# Fitting a nanobody to a DEK C-terminal domain protein

A phenylalanine sits on one of the target's helices, offering an oily ring on a surface dotted with acidic side chains. The target is a DEK C-terminal domain-containing protein from Trichonephila, and the binder is a 123-residue nanobody.

Target sequence: MYKNALKEDLIRVVEELDGTVESSDTVAKLKTKIEKSSTFESDADFVKTLIKNYIDERVSRNERQATLEKQKIELAKLQLAQLEK

Starting nanobody: EVQLVESGGGLVKPGGSLRLSCAASGFTFRYYAMAWFRQAPGKEREFVSAILAFRSTDYARSVKGRFTISRDNAKNSLYLQMNSLRAEDTAVYYCAALSRFYGIEEVEALDYWGQGTLVTVSS

In silico complex, binder last:
């Protein structure tokens, strides 16, 4: 259930499950907090879905940001080319 | 059959408050991100607010600080508390659902829609 999860994703999941995230928490500690939560005990499939959804949201957000950065670079190149004429 | 049924719309004076409700059925509510959209006369349907799970919320800039989205998964219900209402908030408000956490702001991406509830803000 943690394949491709980053610490950021686990933090978001712990906070969503009303867990406390401490600055010293390791990835292993965050996983333990998730697995010991009452929500995980009562509905593990929901928690697995929640983890996947936060991973996918991060990946989508990063891809969108990368695309916007490429578009800004291409616009700047076009604007520079016009000035050099 | 999936149903999203909005209620709580009405006529209110500027500066007033309303609370919208959306009753959901026909799908596993807690697995879905939920959103409110609105459509003013002559305008396109626009994003108002979203709630991804229990706590992850987002708001359109025009409503941030005035509107609060919430959900009650035990009651399969979504809410929108609207305060400090303005004439510009006059619209039909729609409840919507998406089975993933990205794309919730995009009208074309939503899986399910309600029929809408009319909110009129008029002096």
């Amino acid at each position: 259930m943690y394949k491709n999860a980053l610490k950021e994703d686990l933090i978001r999941v712990v906070e969503e499950l009303d867990g406390t995230v401490e600055s010293s928490d390791t990835v292993a500690k965050l996983k333990t907090k998730i697995e010991k939560s009452s929500t995980f005990e009562s509905d593990a499939d929901f928690v697995k879905t929640l983890i996947k959804n936060y991973i996918d949201e991060r990946v989508s957000r990063n891809e969108r940001q990368a695309t916007l950065e490429k578009q800004k670079i291409e616009l700047a190149k076009l604007q520079l080319a016009q000035l050099e004429k | 059959e999936v149903q999203l049924v909005e209620s709580g719309g009405g006529l209110v004076k500027p500066g007033g408050s309303l609370r919208l409700s959306c009753a959901a059925s026909g799908f596993t509510f807690r697995y879905y991100a939920m959103a409110w959209f609105r459509q003013a006369p002559g305008k396109e349907r626009e994003f108002v607010s979203a709630i991804l799970a229990f706590r992850s919320t987002d708001y359109a800039r025009s409503v941030k600080g005035r509107f609060t989205i919430s959900r009650d998964n035990a009651k399969n219900s979504l809410y929108l508390q609207m305060n400090s209402l303005r004439a510009e908030d006059t619209a039909v408000y729609y409840c919507a659902a998406l089975s993933r956490f990205y794309g919730i702001e995009e009208v074309e991406a939503l899986d399910y829609w309600g029929q809408g509830t009319l909110v009129t803000v008029s002096s």

All structures here are computed, so every effect on binding is a prediction rather than a measurement. Residues are numbered sequentially along each chain, not by an antibody scheme. Each trial applies script-chosen substitutions to the running best, within its binding loops CDR1, CDR2 and CDR3.

## The aromatic residues and their neighbors

Trial 1 pairs Phe54→Leu in CDR2 with Ser99→Pro in CDR3. The binder's Phe54 hydrogen-bonds through its backbone to target Glu16, while Ser99 only grazes target Asn53. When the pair is modeled, the complex is greatly destabilized, and the nanobody has no reliable placement. Proline restricts the backbone and may distort CDR3, though this trial alone cannot separate the substitutions.

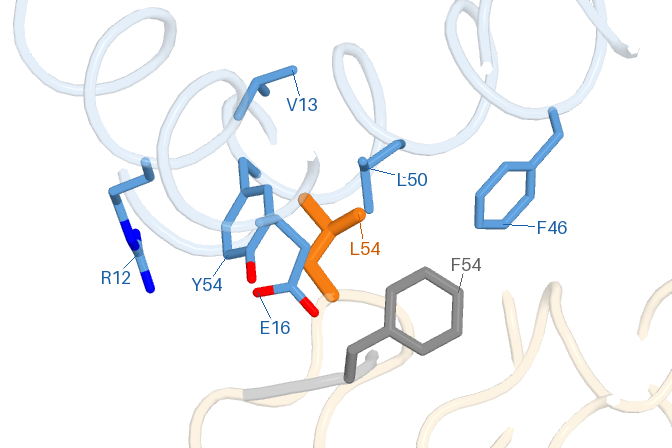
Phe54→Leu overlaid on the earlier pose, with the old side chain gray, the new one orange, and target residues including Glu16 and Phe46 blue. These views use one predicted model apiece and draw its polar contacts as dashes; the text goes by what most predictions agree on, which may be fewer bonds.

Trial 2 makes Arg30→Thr in CDR1 and Tyr102→Val in CDR3. Arg30 forms a salt bridge with target Asp43 and rests on Phe46, the target's helical phenylalanine; Tyr102 lies against target Asp56 and Ser60. These substitutions are expected to weaken the complex severely. No convincing arrangement emerges, perhaps because the short, branched replacements cannot reach those partners.

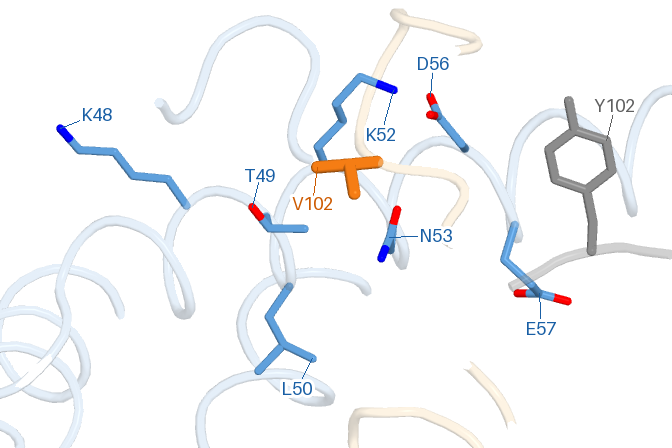
Tyr102→Val overlaid on the earlier pose, near target Asn53, Asp56 and Glu57.

Trial 3 combines Phe54→Leu with Arg100→His in CDR3. Phe54 has its backbone bond to target Glu16, and Arg100 just brushes target Asn53. The variant is predicted to be affinity-enhancing and becomes the running best, so both substitutions carry forward.

Leu54 keeps the backbone bond and adds a hydrophobic contact with target Phe46. His100 remains peripheral, and Tyr102 loses its contact with target Asp56. The new packing plausibly helps, but neither substitution is tested alone. Since leucine is acceptable here, proline looks the likelier problem in trial 1.

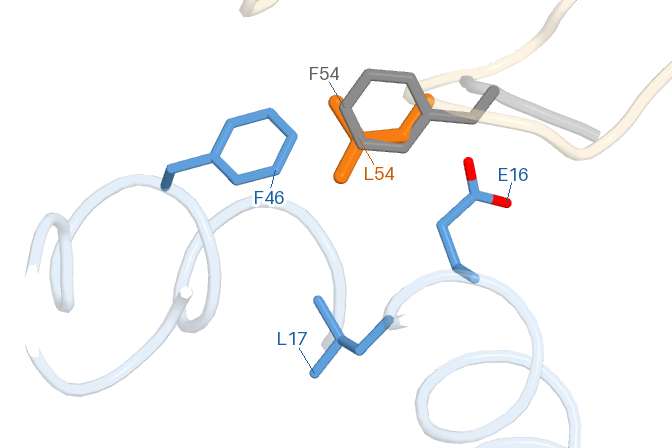
Phe54→Leu beside target Glu16, Leu17 and Phe46.

## The acidic patch and the helix face

Trial 4 introduces Ala53→Arg and Arg55→Tyr in CDR2. Ala53 touches target Glu16. Arg55 lies along target Glu16 and Asp18, with a backbone hydrogen bond to the first and a salt bridge to the second. The predicted outcome for binding is a steep decline, with no dependable pose. Tyrosine cannot replace the charge pairing, and an arginine at position 53 apparently does not compensate.

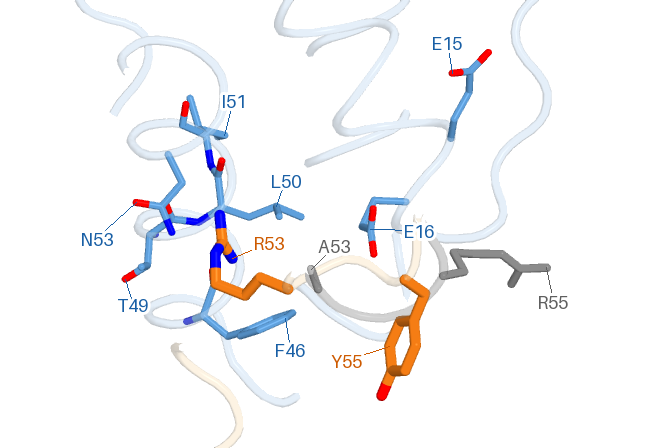
Ala53→Arg and Arg55→Tyr overlaid on the earlier pose, near target Glu16, Phe46 and Leu50.

Trial 5 makes Arg30→Phe and Arg55→Asn, changing the residues that pair with target Asp43 and Asp18. The modeled variant binds far less tightly than the running best, and its position is uncertain. Both replacements are neutral, so losing the attraction to these acidic loop residues is a likely cause.

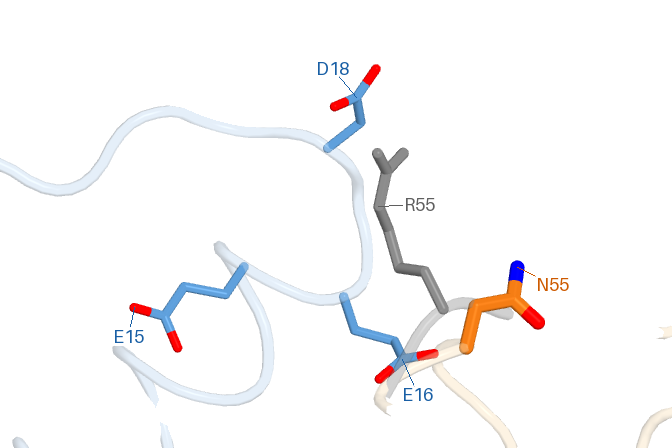
Arg55→Asn overlaid on the earlier pose, near target Glu15, Glu16 and Asp18.

Trial 6 couples Arg55→Tyr with Phe101→Ser. Arg55 pairs with target Asp18, while Phe101 in CDR3 covers a helix face formed by target Leu50, Asn53, Tyr54 and Glu57. As I read the prediction, this is a large loss for binding. The nanobody finds no clear seat. Serine would leave much of that face uncovered, although the missing arginine could also account for the result.

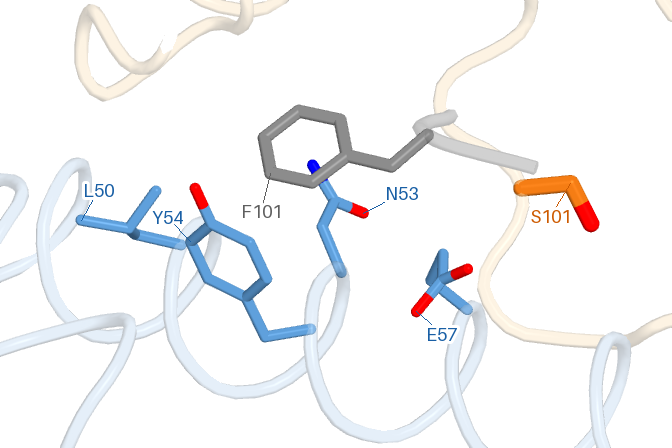
Phe101→Ser overlaid on the earlier pose, against target Leu50, Asn53, Tyr54 and Glu57.

Trial 7 tests Tyr31→Thr and Phe101→Leu. Tyr31 in CDR1 leans on target Phe46 and Thr49, just along the helix from the patch under Phe101. Modeling these substitutions strongly destabilizes the complex and leaves its geometry unresolved. Leucine is still hydrophobic, so the broad, flat shape of one or both rings may be what matters.

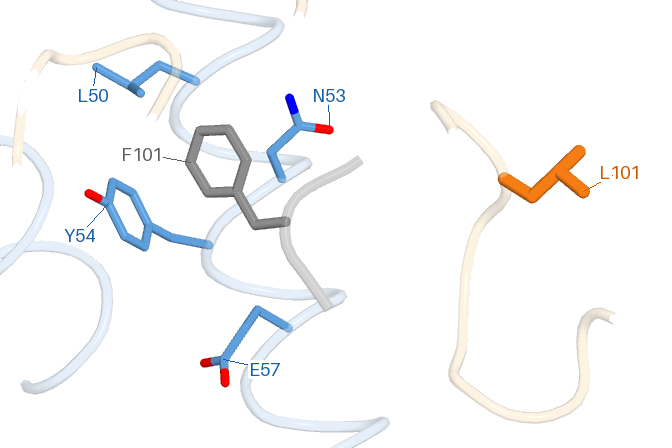
Phe101→Leu overlaid on the earlier pose, against target Leu50, Asn53, Tyr54 and Glu57.

Trial 8 brings Ala53→Lys and Arg55→Lys to the positions touching target Glu16 and Asp18. The pair is expected to weaken the complex greatly, and no trustworthy contacts can be read from it. Extra positive charge near an acidic patch is apparently not enough. Lysine lacks arginine's flat, hydrogen-bonding head group, and a charge at position 53 may sit poorly near target Phe46 and Leu50.

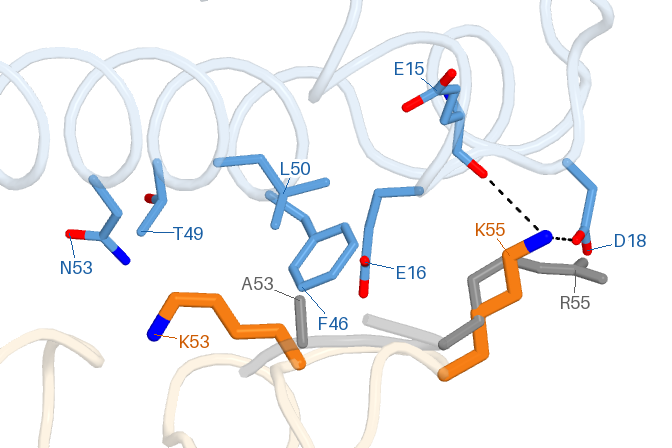
Arg55→Lys and Ala53→Lys near target Glu16, Asp18, Phe46 and Leu50.

Trial 9 makes Ala53→Met and Glu108→Asp. Ala53 touches target Glu16, whereas Glu108 in CDR3 has no consistent target contact. This variant is computed to be affinity-enhancing, and both substitutions pass into the running best.

Met53 settles against target Phe46, Thr49 and Leu50, a largely nonpolar patch that suits a flexible, uncharged chain. Contacts also appear elsewhere: Leu52 meets target Tyr54, Leu54 reaches target Leu17, and Tyr102 reaches target Arg64. Asp108 still makes no lasting contact, so methionine is the more plausible contributor, though the trial does not isolate it.

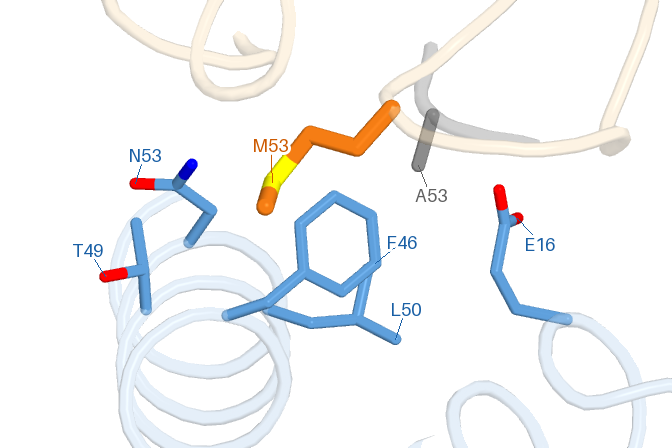
Ala53→Met among target Glu16, Phe46, Thr49 and Leu50.

## Along the helix, from target Tyr54 to Arg64

Trial 10 pairs Arg55→Asn with Tyr102→Leu. Arg55 now hydrogen-bonds to the backbone of target Glu16 in addition to its earlier contacts, and Tyr102 spans target Glu57, Ser60, Arg61 and Arg64. The computed outcome is a sharp decline in binding, without a credible docking arrangement. Losing the salt bridge, the ring's wide contact or both could explain it.

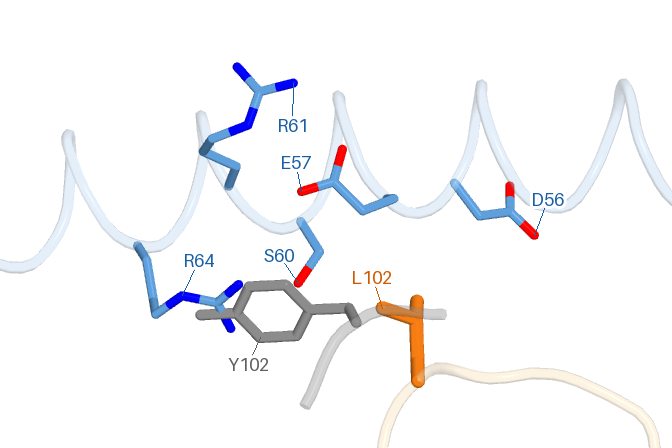
Tyr102→Leu near target Glu57, Ser60, Arg61 and Arg64.

Trial 11 makes Leu52→Ile in CDR2 and Tyr102→Phe. Leu52 rests on target Tyr54, and Tyr102 covers the helix from target Glu57 to Arg64. The variant is predicted to bind much less tightly than the running best.

Ile52 only skims target Glu16 and Tyr54. Phe102 contacts target Asp56, Glu57 and Ser60 but no longer the two arginines, while the binder's Ser56 gains a hydrogen bond to target Glu16. Tyrosine's hydroxyl may help keep the ring near those arginines, and isoleucine's branch close to the backbone may fit poorly. Even chemically conservative substitutions can rearrange an interface.

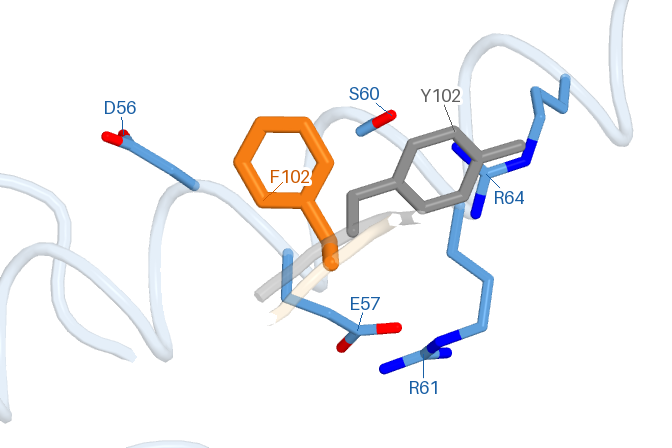
Tyr102→Phe beside target Asp56, Glu57, Ser60, Arg61 and Arg64.

Trial 12 tries Leu52→His and Ser56→Val in CDR2. Leu52 contacts target Tyr54, and Ser56 bonds through its backbone to target Glu16. I read the prediction as roughly a non-event for binding, and the running best stays. His52 keeps the contact with target Tyr54 and adds a hydrogen bond to it; Val56 retains the backbone bond and nestles against Glu16. The added contacts bring no clear gain, perhaps because they displace favorable interactions with water.

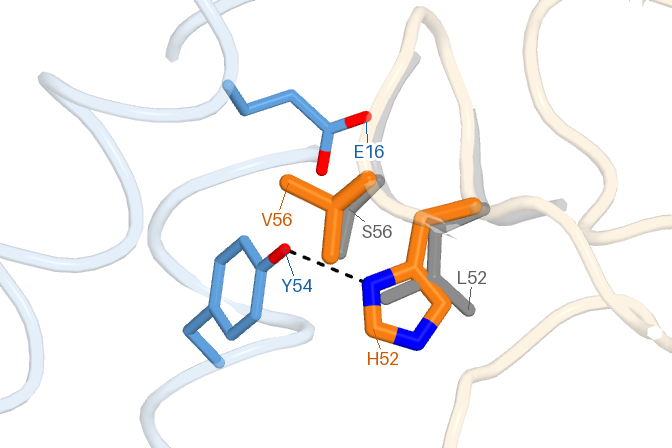
Ser56→Val and Leu52→His beside target Glu16 and Tyr54.

## The hydrophobic patch and its charged rim

Trial 13 introduces Met53→Leu and Leu54→Trp. Met53 lies on target Phe46, Thr49 and Leu50, and Leu54 fits among target Glu16, Leu17 and Phe46. In the model, the complex is heavily destabilized and has no well-defined pose. Both replacements are hydrophobic, which points to shape: leucine lacks methionine's slender reach, and tryptophan may be too bulky.

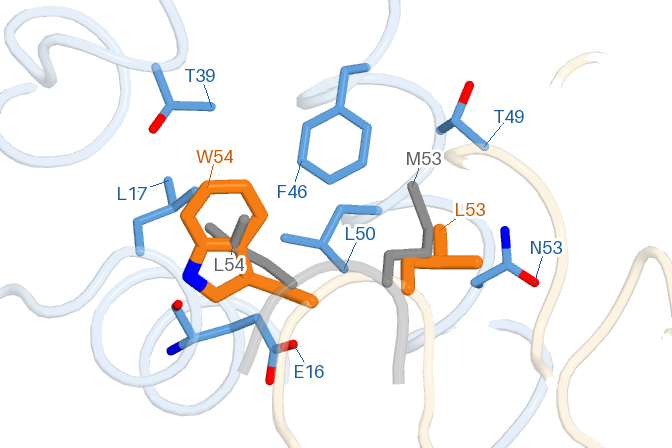
Met53→Leu and Leu54→Trp near target Glu16, Leu17, Phe46 and Leu50.

Trial 14 combines Ser56→Arg with His100→Asp. Ser56 has its backbone bond to target Glu16, and His100 scarcely meets target Asn53. The combination is expected to weaken the complex substantially. Arg56 lands near target Arg12 and Asp100 near target Asp56, while Tyr102 loses target Arg61 and Arg64. Each new charge faces one of the same sign, so repulsion is a likely cause, even at positions whose side chains previously did little.

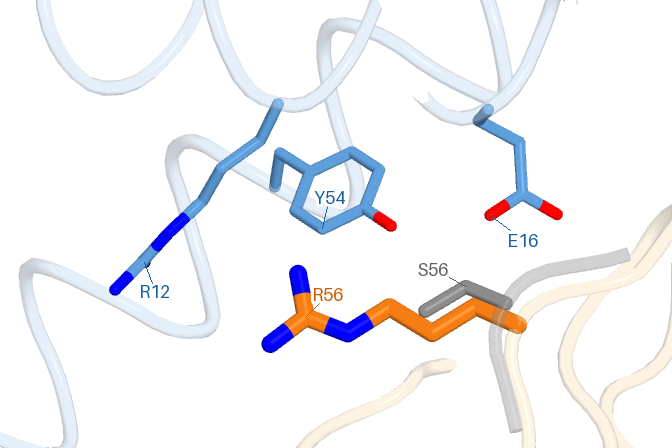
Ser56→Arg near target Arg12, Glu16 and Tyr54.

Trial 15 makes Leu52→Trp and Met53→Val, at positions resting on target Tyr54 and the Phe46 patch respectively. The variant is predicted to be strongly affinity-lowering and cannot be placed with confidence. Tryptophan may crowd a spot that accepts leucine or histidine, and valine is probably too short to cover the surface methionine does.

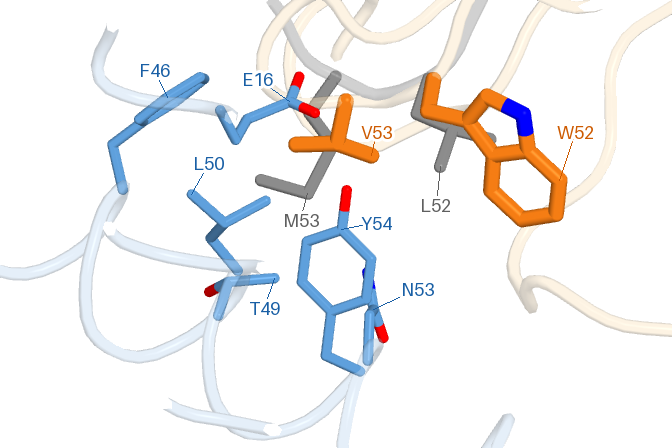
Met53→Val and Leu52→Trp overlaid on the earlier pose, near target Phe46, Leu50 and Tyr54.

Trial 16 tests Arg55→His and Tyr102→Asp. Arg55 engages target Glu16 and Asp18, while Tyr102 lies across target Glu57, Ser60, Arg61 and Arg64. The modeled outcome is a large decline in binding, with no settled orientation. Histidine is shorter than arginine and mostly neutral. Aspartate could in principle pair with the target's arginines, but it gives up the ring and may be repelled by Glu57.

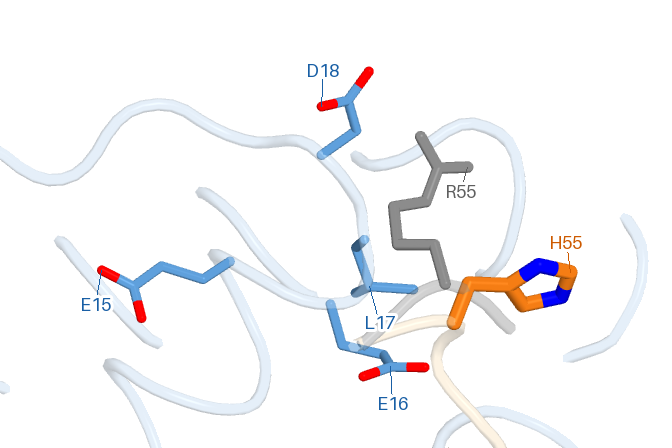
Arg55→His overlaid on the earlier pose, near target Glu16, Leu17 and Asp18.

Trial 17 pairs Tyr31→Trp with Leu54→Tyr. Both original residues touch target Phe46, with Tyr31 also meeting target Thr49 and Leu54 meeting target Glu16 and Leu17. The variant is computed to bind far less tightly than the running best, and its contacts remain uncertain. Enlarging both side chains may overcrowd the space around Phe46.

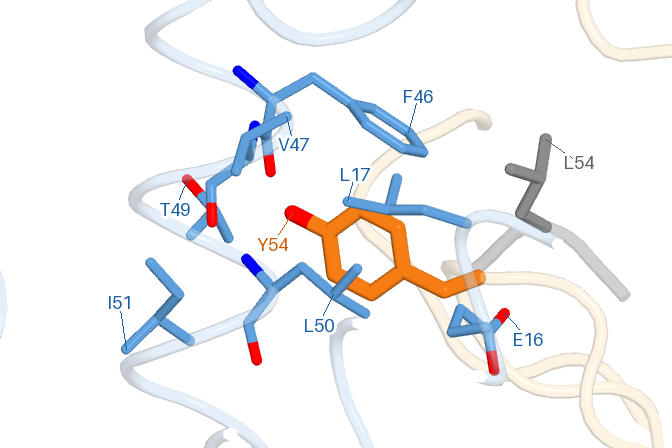
Leu54→Tyr overlaid on the earlier pose, near target Glu16, Leu17 and Phe46.

## The whole interface

The best design overall comes from trial 9 and carries Ala53→Met, Phe54→Leu, Arg100→His and Glu108→Asp. It is predicted to bind far better than the starting nanobody, with a confidently modeled interface.

Final nanobody: EVQLVESGGGLVKPGGSLRLSCAASGFTFRYYAMAWFRQAPGKEREFVSAILMLRSTDYARSVKGRFTISRDNAKNSLYLQMNSLRAEDTAVYYCAALSHFYGIEEVDALDYWGQGTLVTVSS

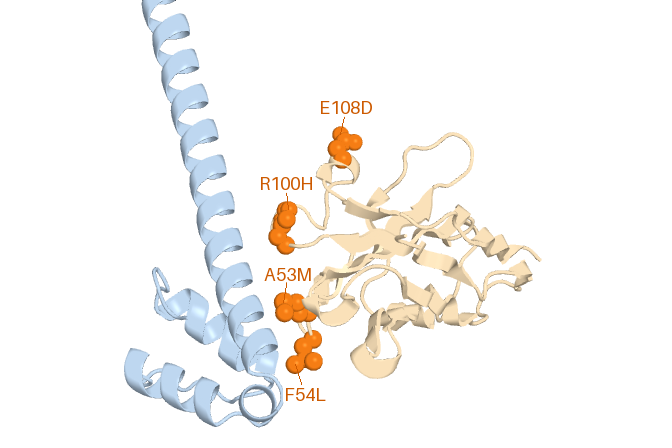
The final complex, with the target pale blue, the binder pale orange and the side chains that differ from the start shown as orange spheres.

The predictions favor a binder that surrounds target Phe46 with well-fitted side chains: flexible methionine at 53, medium-sized leucine at 54 and tyrosine at 31. Farther along the helix they favor aromatic rings, with Phe101 over target Leu50 and Tyr54, and Tyr102 reaching target Arg61 and Arg64. Binder position 52 accepts leucine or histidine, and position 56 serine or valine.

Polar contacts frame this packing. The backbone of binder residues 54 to 56 hydrogen-bonds to target Glu16, and salt bridges join Arg55 to target Asp18, Arg30 to target Asp43, and Glu106 to target Arg64. Every variant lacking either of those binder arginines is predicted to fare far worse, though substitutions always come in pairs, so each single-position preference is an inference.

The predictions argue against shrinking the CDR3 rings, crowding positions 31, 52 or 54 with tryptophan, and placing proline at 99 or a positive charge at 53. They also disfavor arginine at 56 and aspartate at 100, where like charges lie nearby. What they favor is snug, uncharged packing in the middle, with each charge at the rim facing its opposite.